# Designing an antibody against a FeoA-like domain

An arginine near the start of the target chain sits between two acidic side chains of the starting antibody and forms salt bridges with both. The target is a ferrous iron transporter FeoA-like domain-containing protein from Chromatiaceae, and the binder is an antibody Fv.

Target sequence: MDQRVSTSLTLAQLPVGACAVVTRIVGGHELHRKLRGLGIRLGTELRVEHRRGSGLVVSAGNTRIALGGGIVEKLTVSRLDQPS

Starting binder: VH: DVQLQESGPSLVKPSQTLSLTCSVTGDLRFFPRWSWIRKFPGNRLEYMGFVTSNGKTYYNPSLKSRISITRDTSKNQYYLDLNSVTTEDTATYYCANGLLRYWGQGTLVTVSA VL: DIVLTQSPATLSVTPGNSVSLSCRASQSVDEQLHWYQQKSHESPRLLIKYGAIRASGIPSRFSGSGSGTDFTLSINSVETEDFGMYFCQQSEYLPFTFGGGTKLEIK

Modelled complex:
Amino acid sequence: MDQRVSTSLTLAQLPVGACAVVTRIVGGHELHRKLRGLGIRLGTELRVEHRRGSGLVVSAGNTRIALGGGIVEKLTVSRLDQPS
Amino acid sequence: DVQLQESGPSLVKPSQTLSLTCSVTGDLRFFPRWSWIRKFPGNRLEYMGFVTSNGKTYYNPSLKSRISITRDTSKNQYYLDLNSVTTEDTATYYCANGLLRYWGQGTLVTVSA
Amino acid sequence: DIVLTQSPATLSVTPGNSVSLSCRASQSVDEQLHWYQQKSHESPRLLIKYGAIRASGIPSRFSGSGSGTDFTLSINSVETEDFGMYFCQQSEYLPFTFGGGTKLEIK
């Protein structure tokens, strides 16, 4: 009956073109600080622009941000563009 | 900065189709779900459905096949059609987007003979 | 459908006092619970998203907590502009659903 549409995904699991919001950052103070310096915090909305190796290039508003593979595995997101 | 505005008739007769337009202005970069919501007398809100930026639709089963949501990206507009209305469809209708962050002003539609 | 039960239905408060509004889901919605304010003759305004994240431009006197089935919206030092309706909404399951609302009114 009820269809589940939101699941906890890592940012690494999103396909190109997906939009999502950051709901959790798994890591210590240094990771949180680094991400805030890039403009990424809880509640930041992202679009996956393309893949780059094990990482991703995402956009947040007008800013494009390159994220390494280790970082994209530590960001939990909720998809905004459902169903896909 | 995003603004949404509903337009359409305020009075519709039973059995007719209720048709509304949502006009969007401003920055459209993150609008994955283009939604319609309605508020009945007595403050009950109902999520009616959405169309996505890639053209996929979802409709609340409570509306069955009476509902259609479509969009025209060249006009920055999307539309609600609700068929075979009854007085129970009297409500204020809202368009909304961005995880329901942006809402239109709402338009009261009365269904009455 | 996921039923969201808000309590109390009406909450009378003197400006300056603090209040908490409850939203309970019929099954877990994880963190996919959002809060809206709707004043008379206005559209809903997003206050809190994902249980606890304040939306842009929302005063710090508003805060949210909870996950799963039990969620709370807190308003510290209620101001006269805060009176109106408050709704919770879940986005974990389709159809998305709203609570029945809590009316916040002046005592």

Numbering is sequential along each chain, so the arginine is target R4 and its partners are VL D30 and E92. The other end of the target, around L80 to P83, faces VH, while target L42 and G43 face CDR-L2.

All structures and binding effects here are computed, not measured, and may be mistaken. Each variant is compared with its parent, the best design up to that point.

## 1. VL I53M/Y93N/L94N

VL I53 lies against target L42 and G43, and VL Y93 covers target D2, Q3 and R4. VL L94 touches target Q3 and V5, with a backbone hydrogen bond to Q3.

Computed for this triple mutation: weaker binding to the target. No reliable pose emerges. Two small polar residues may cover the target's N-terminal tail poorly, but the three effects cannot be separated. The parent stays.

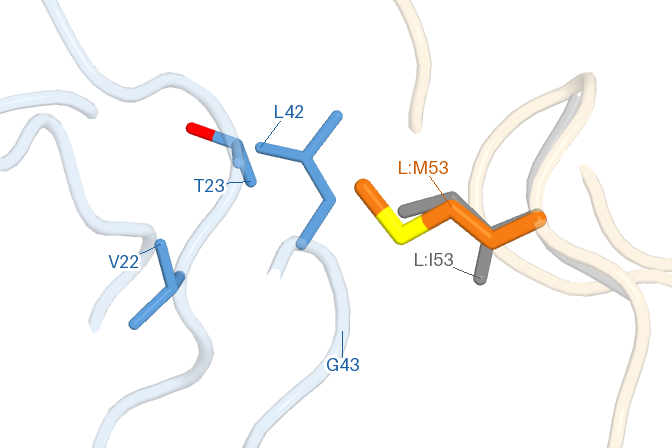
VL I53M near target V22, T23, L42 and G43, with the old side chain gray, the new one orange and target residues blue. Dashes in these pictures mark polar contacts in a single prediction; the description keeps to bonds found in a majority of the models.

## 2. VH K56N

VH K56, in CDR-H2, only grazes target P83.

From the model, it seems that the K56N variant binds less strongly than the parent. Its position on the target is uncertain, and so faint an original contact does not explain the loss. Lysine is kept.

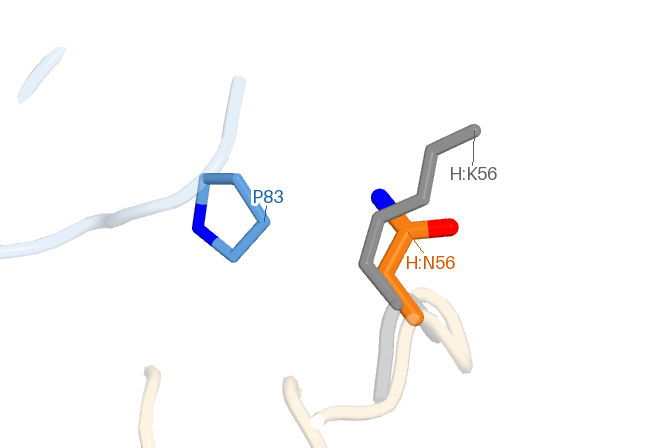
VH K56N beside target P83.

## 3. VH T52V with VL L94R

VH T52 has no consistent partner on the target. VL L94 touches target Q3 and V5 and pairs with the Q3 backbone.

The predicted affinity of this variant comes out ahead of the parent's, and both mutations are carried forward. VH V52 now meets target D81, while VL R94 retains the backbone bond and the V5 contact. VH P32 and K56 also settle against target C19 and P83, respectively. Replacing threonine's hydroxyl with a methyl may improve packing, though either mutation could supply the gain.

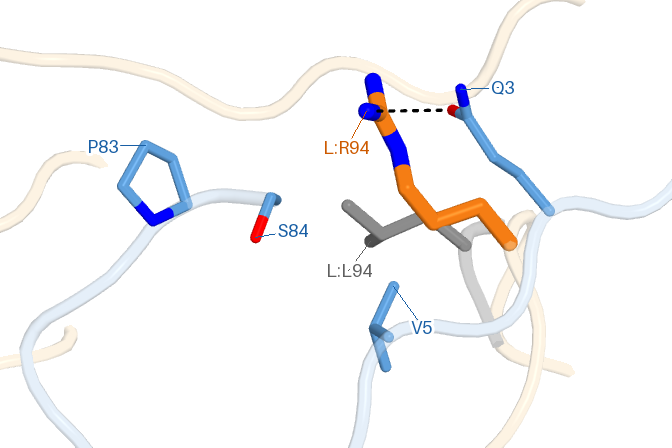
VL L94R with target Q3, V5, P83 and S84.

## 4. VL I53V

VL I53, in CDR-L2, rests on target L42 and G43. Valine is also branched but one carbon shorter.

The I53V variant is expected to bind more strongly than the parent, and replaces it. The valine contacts target R41. Across the interface, VH R33 gains hydrogen bonds to the backbone of target R79 and Q82, and VH L99 reaches target E45, although VH F30 leaves target A60. The smaller side chain may let the whole Fv seat better.

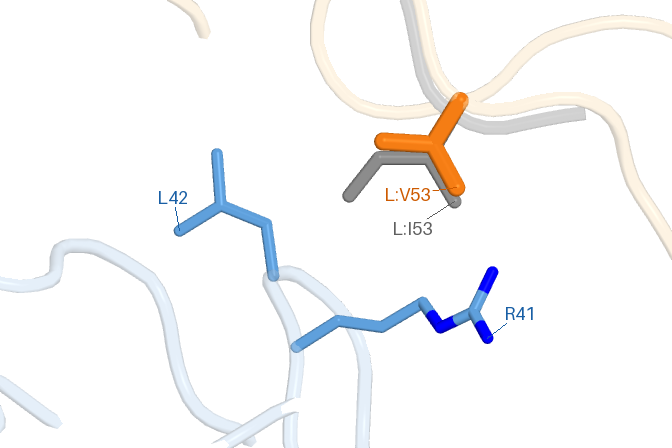
VL I53V with target R41 and L42.

## 5. VH N54S

VH N54 sits in CDR-H2 without a lasting target contact.

In the model, N54S makes the binder no more or less sticky toward the target. Serine finds no partner either, so this exchange of small polar residues probably goes unnoticed at the interface. The parent keeps asparagine.

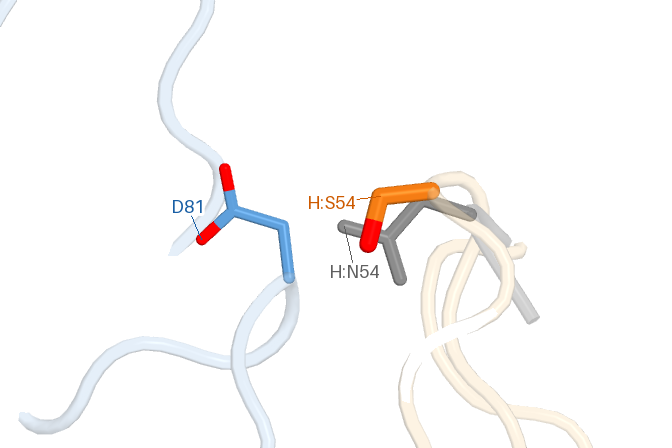
VH N54S near target D81.

## 6. VH N54L/L99A with VL Y93W

VH N54 is free of the target, whereas VH L99, in CDR-H3, lies among target V21, E45 and L80. VL Y93 covers target D2 to R4.

If these mutations are made, the binder is predicted to bind far worse, so none is kept. VL W93 preserves the tyrosine's contacts, and VH L54 just brushes target G17. VH A99 is left with a backbone hydrogen bond to target E45, and VH R33 loses its bonds to target R79 and Q82. Removing leucine's hydrophobic bulk is the likeliest cause, though it is not tested alone.

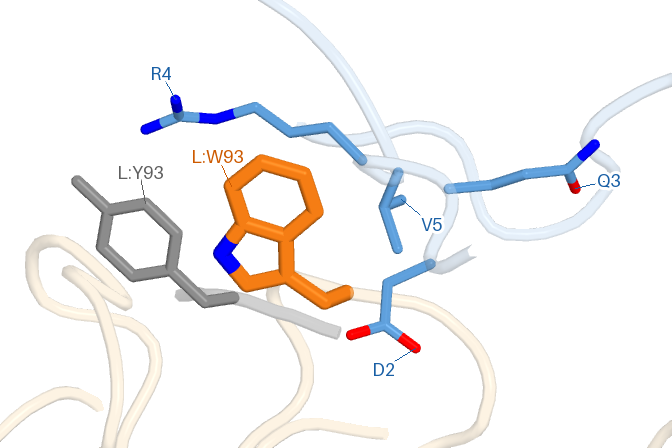
VL Y93W with target D2, Q3, R4 and V5.

## 7. VH V52S

In the parent, VH V52 nestles against target D81 and Q82.

Computed for V52S: much weaker binding, so valine stays. Serine still touches D81 but no longer Q82, and VL E92 loses a hydrogen bond to target S6. New links from VH N54 to the target D81 backbone and from VL D30 to target R24 do not compensate. The position appears to need nonpolar bulk, even though its neighbors on the target are polar.

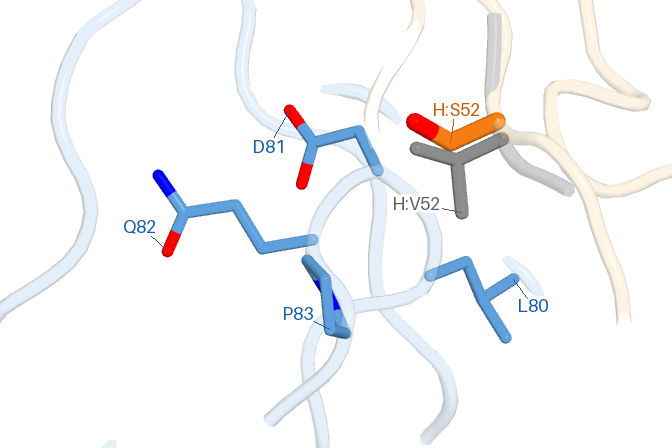
VH V52S with target L80, D81, Q82 and P83.

## 8. VL R94P

VL R94 touches both ends of the target. It pairs backbone to backbone with Q3, leans on V5 and hydrogen-bonds to the backbone of P83.

The modelled R94P variant seems to bind far less strongly than the parent and is dropped. It yields no dependable pose. Proline has no backbone NH, constrains the loop and lacks arginine's reach, so it could plausibly disrupt the links to both ends.

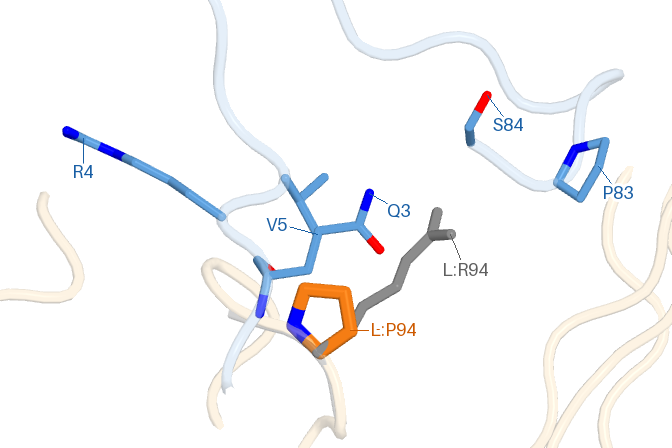
VL R94P with target Q3, R4, V5, P83 and S84.

## 9. VH L99D with VL Y50F

VH L99 contacts target V21, E45 and L80, and VL Y50 lies on target L42 and G43.

The computed affinity of this pair falls far behind the parent's, and both mutations are discarded. The complex cannot be placed with confidence. Aspartate would put a negative charge beside target E45 and two hydrophobic residues, which makes it the stronger suspect. The loss of the tyrosine hydroxyl may also contribute.

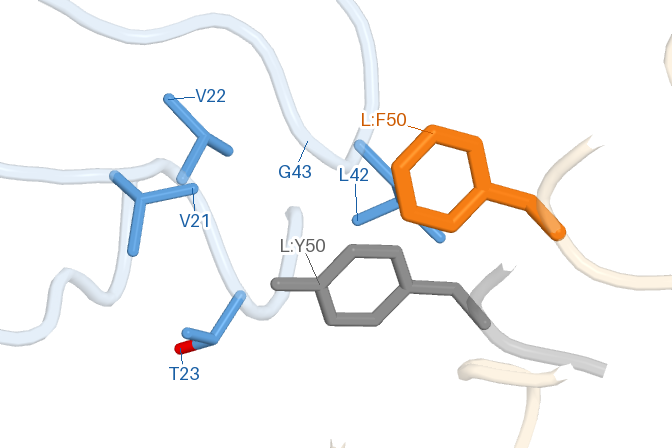
VL Y50F with target V21, V22, T23, L42 and G43.

## 10. VH G98S

VH G98, in CDR-H3, has no side chain and makes no persistent target contact.

The G98S variant is predicted to show stronger binding and becomes the parent. Serine touches target L80, which neighboring VH L99 also contacts. It probably fills a small gap, and replacing glycine may also steady the loop.

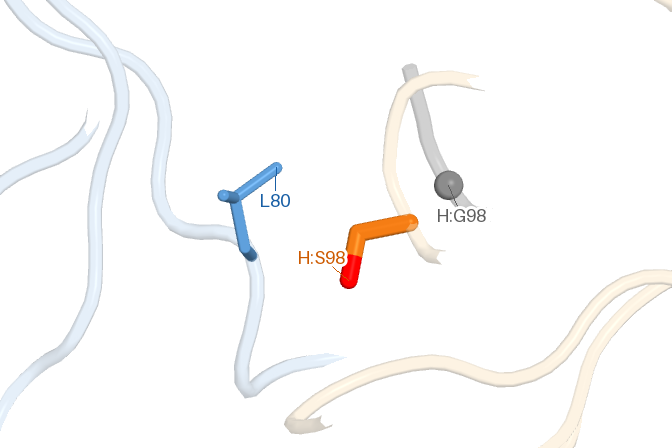
VH G98S beside target L80.

## 11. VH F30L with VL Y50M/Y93W

VH F30 spreads over target L46, R47 and S59 to G61. In this parent, VL Y50 meets target V21, L42 and G43, and VL Y93 meets target D2 and R4.

In the model, these mutations make the binder stickier toward the target, and all three are carried forward. VH L30 touches only target R47. VL M50 exchanges target V21 for T23 while holding L42 and G43, and VL W93 adds target Q3. Flexible methionine may follow the surface better than a ring, but this variant alone cannot assign credit.

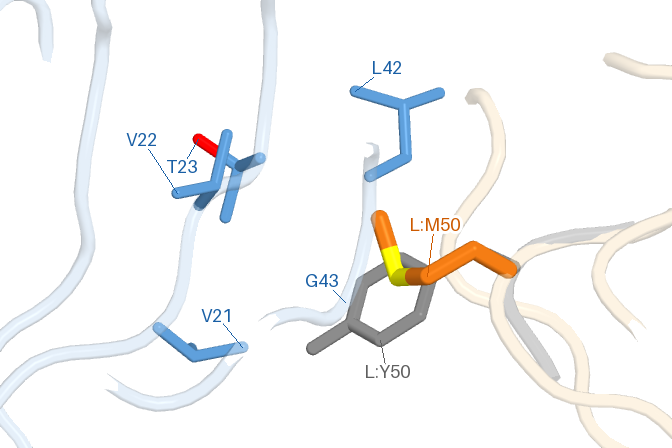
VL Y50M with target V21, V22, T23, L42 and G43.

## 12. VH P32Y

VH P32, in CDR-H1, fits against target C19, L80 and D81.

If P32Y is made, the binder is expected to bind worse, so proline remains. Tyrosine keeps C19 and L80 but loses D81. The compact proline probably suits this space better and may help set the loop's shape next to VH R33.

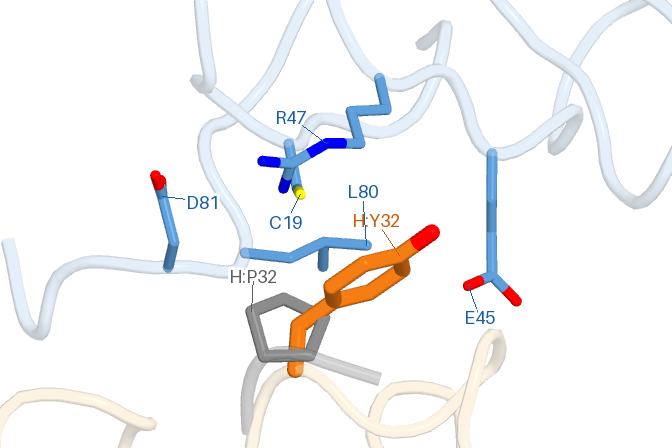
VH P32Y with target C19, E45, R47, L80 and D81.

## 13. VH L30F with VL W93Y

VH L30 touches target R47, and VL W93 covers target D2 to R4. Both mutations restore starting residues.

Computed for the double reversion: essentially unaltered binding, and the parent stands. VH F30 extends over target E45, L46, R47 and S59, while VL Y93 gives up target Q3. Either both changes matter little or their effects cancel.

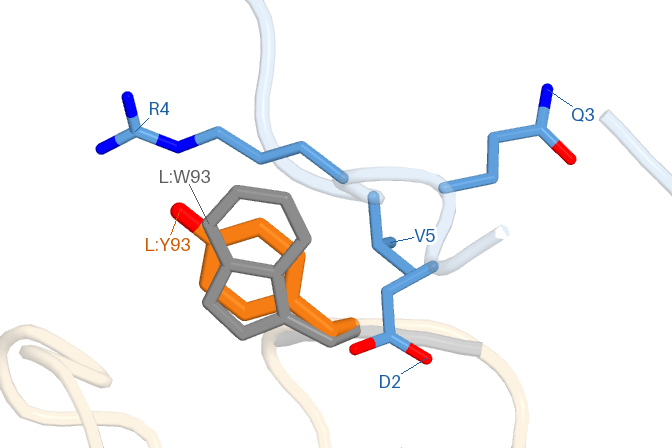
VL W93Y with target D2, Q3, R4 and V5.

## 14. VH K56F/T57Y with VL E92F

VH K56 rests on target P83, which VH T57 only skims. VL E92 forms a salt bridge with target R4, a backbone bond with V5 and a hydrogen bond with S6.

This variant seems, by computation, to bind far less strongly than the parent and is set aside. VL F92 still touches R4 and pairs with V5, but the salt bridge and S6 bond disappear. VH F56 spreads along target L80 to P83, and VH Y57 finds no partner.

The pose shifts, and VH R33 trades its bonds to the target R79 and L80 backbone for a salt bridge with target E45. Added aromatic surface apparently cannot replace these polar links, though no single mutation can be blamed.

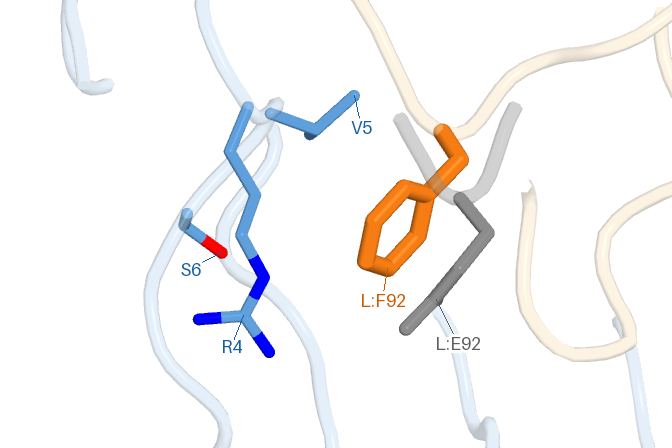
VL E92F with target R4, V5 and S6.

## 15. VH L30F

VH L30, whose only partner is target R47, is now reverted alone.

The predicted affinity of the L30F variant comes out even with the parent's, so leucine stays. Phenylalanine adds contacts with target S59, A60 and G61, which evidently contribute little net benefit. A larger footprint need not mean a better design.

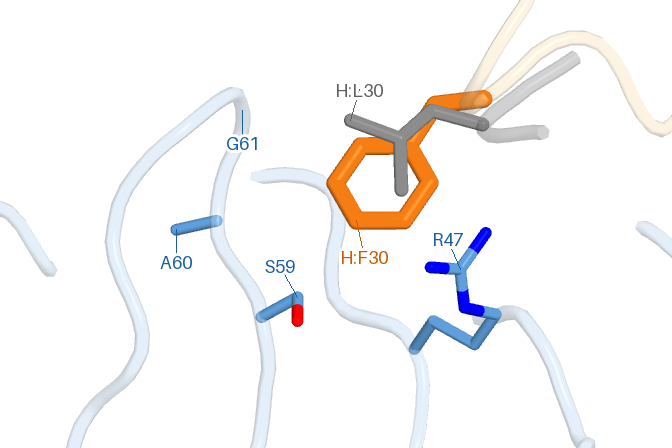
VH L30F with target R47, S59, A60 and G61.

## 16. VL M50Y

VL M50 lies across target T23, L42 and G43. This mutation restores the starting tyrosine.

The M50Y variant is expected to show weaker binding than the parent, and methionine is retained. Tyrosine touches the same residues plus target V21, so lost contacts do not explain the result. Methionine may simply fit with less strain. This comparison suggests that VL Y50M contributed to the gain in variant 11.

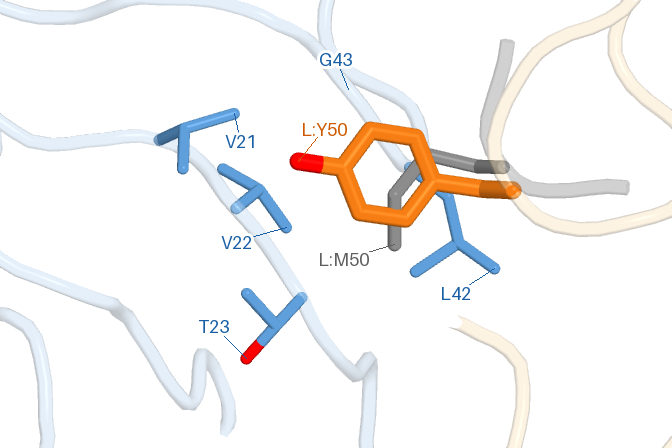
VL M50Y with target V21, V22, T23, L42 and G43.

## 17. VH S98G with VL D30L/V53I

VH S98 touches target L80, VL D30 forms a salt bridge with target R4, and VL V53 meets target R41.

In the model, this combination leaves the binder less sticky toward the target, and it is not kept. VH G98 loses L80, VL L30 hardly reaches R4, and VL I53 still contacts R41. Two of the mutations undo earlier predicted gains, so the cost of losing the salt bridge cannot be read separately.

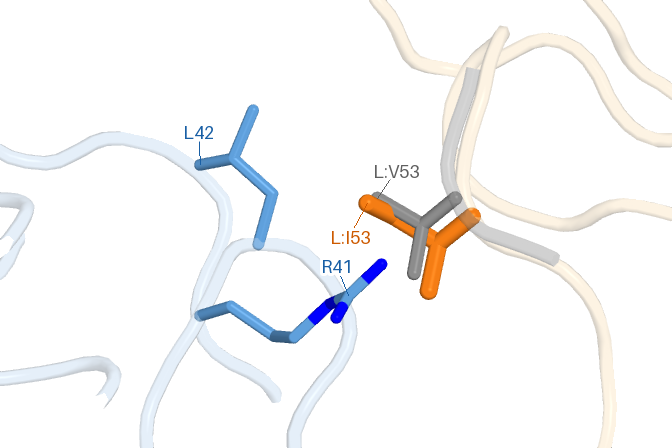
VL V53I with target R41 and L42.

## 18. VL W93Y

VL W93 lies along target D2, Q3 and R4.

If W93Y is made, the binder is predicted to bind about equally well, and the parent is unchanged. Tyrosine loses Q3 but keeps D2 and R4. Either aromatic ring seems sufficient to cover this stretch.

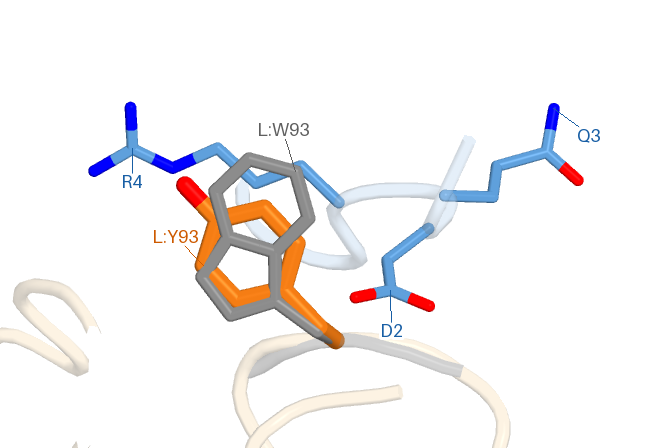
VL W93Y with target D2, Q3 and R4.

## What this target wants from a binder

The best design is variant 11, which carries VH F30L/T52V/G98S and VL Y50M/I53V/Y93W/L94R. It is predicted to bind far better than the starting antibody, with a confidently modelled interface.

Final binder: VH: DVQLQESGPSLVKPSQTLSLTCSVTGDLRLFPRWSWIRKFPGNRLEYMGFVVSNGKTYYNPSLKSRISITRDTSKNQYYLDLNSVTTEDTATYYCANSLLRYWGQGTLVTVSA VL: DIVLTQSPATLSVTPGNSVSLSCRASQSVDEQLHWYQQKSHESPRLLIKMGAVRASGIPSRFSGSGSGTDFTLSINSVETEDFGMYFCQQSEWRPFTFGGGTKLEIK

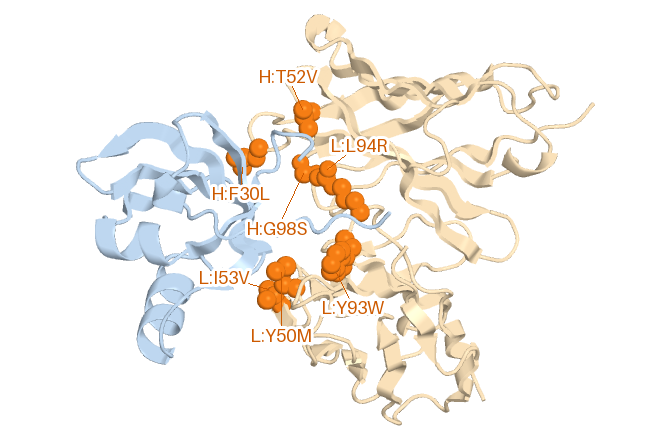
The final complex, with the target pale blue, the binder pale orange and side chains that differ from the start as orange spheres.

The predictions favor a binder that holds both ends of the target chain. At the N-terminal tail, acidic VL D30 and E92 pair with target R4, although neither was mutated alone. VL 93 accepts tyrosine or tryptophan, and VL R94 joins the backbone of target Q3 to that of P83.

Around target L80, the models favor compact packing from VH P32, V52 and S98, with hydrophobic L99 alongside and R33 bonding to the target backbone. Lysine is preferred to asparagine at VH 56. Near target R41 to G43, flexible methionine at VL 50 and small valine at VL 53 do best. There is more freedom at VH 30, where leucine and phenylalanine are comparable, and at VH 54, which takes asparagine or serine.

The predictions argue against proline at VL 94, serine at VH 52 and tyrosine at VH 32 or VL 50. With less certainty, because these changes came in combinations, they also argue against shrinking VH L99, making it acidic, or replacing the acidic partners of target R4 with hydrophobic residues.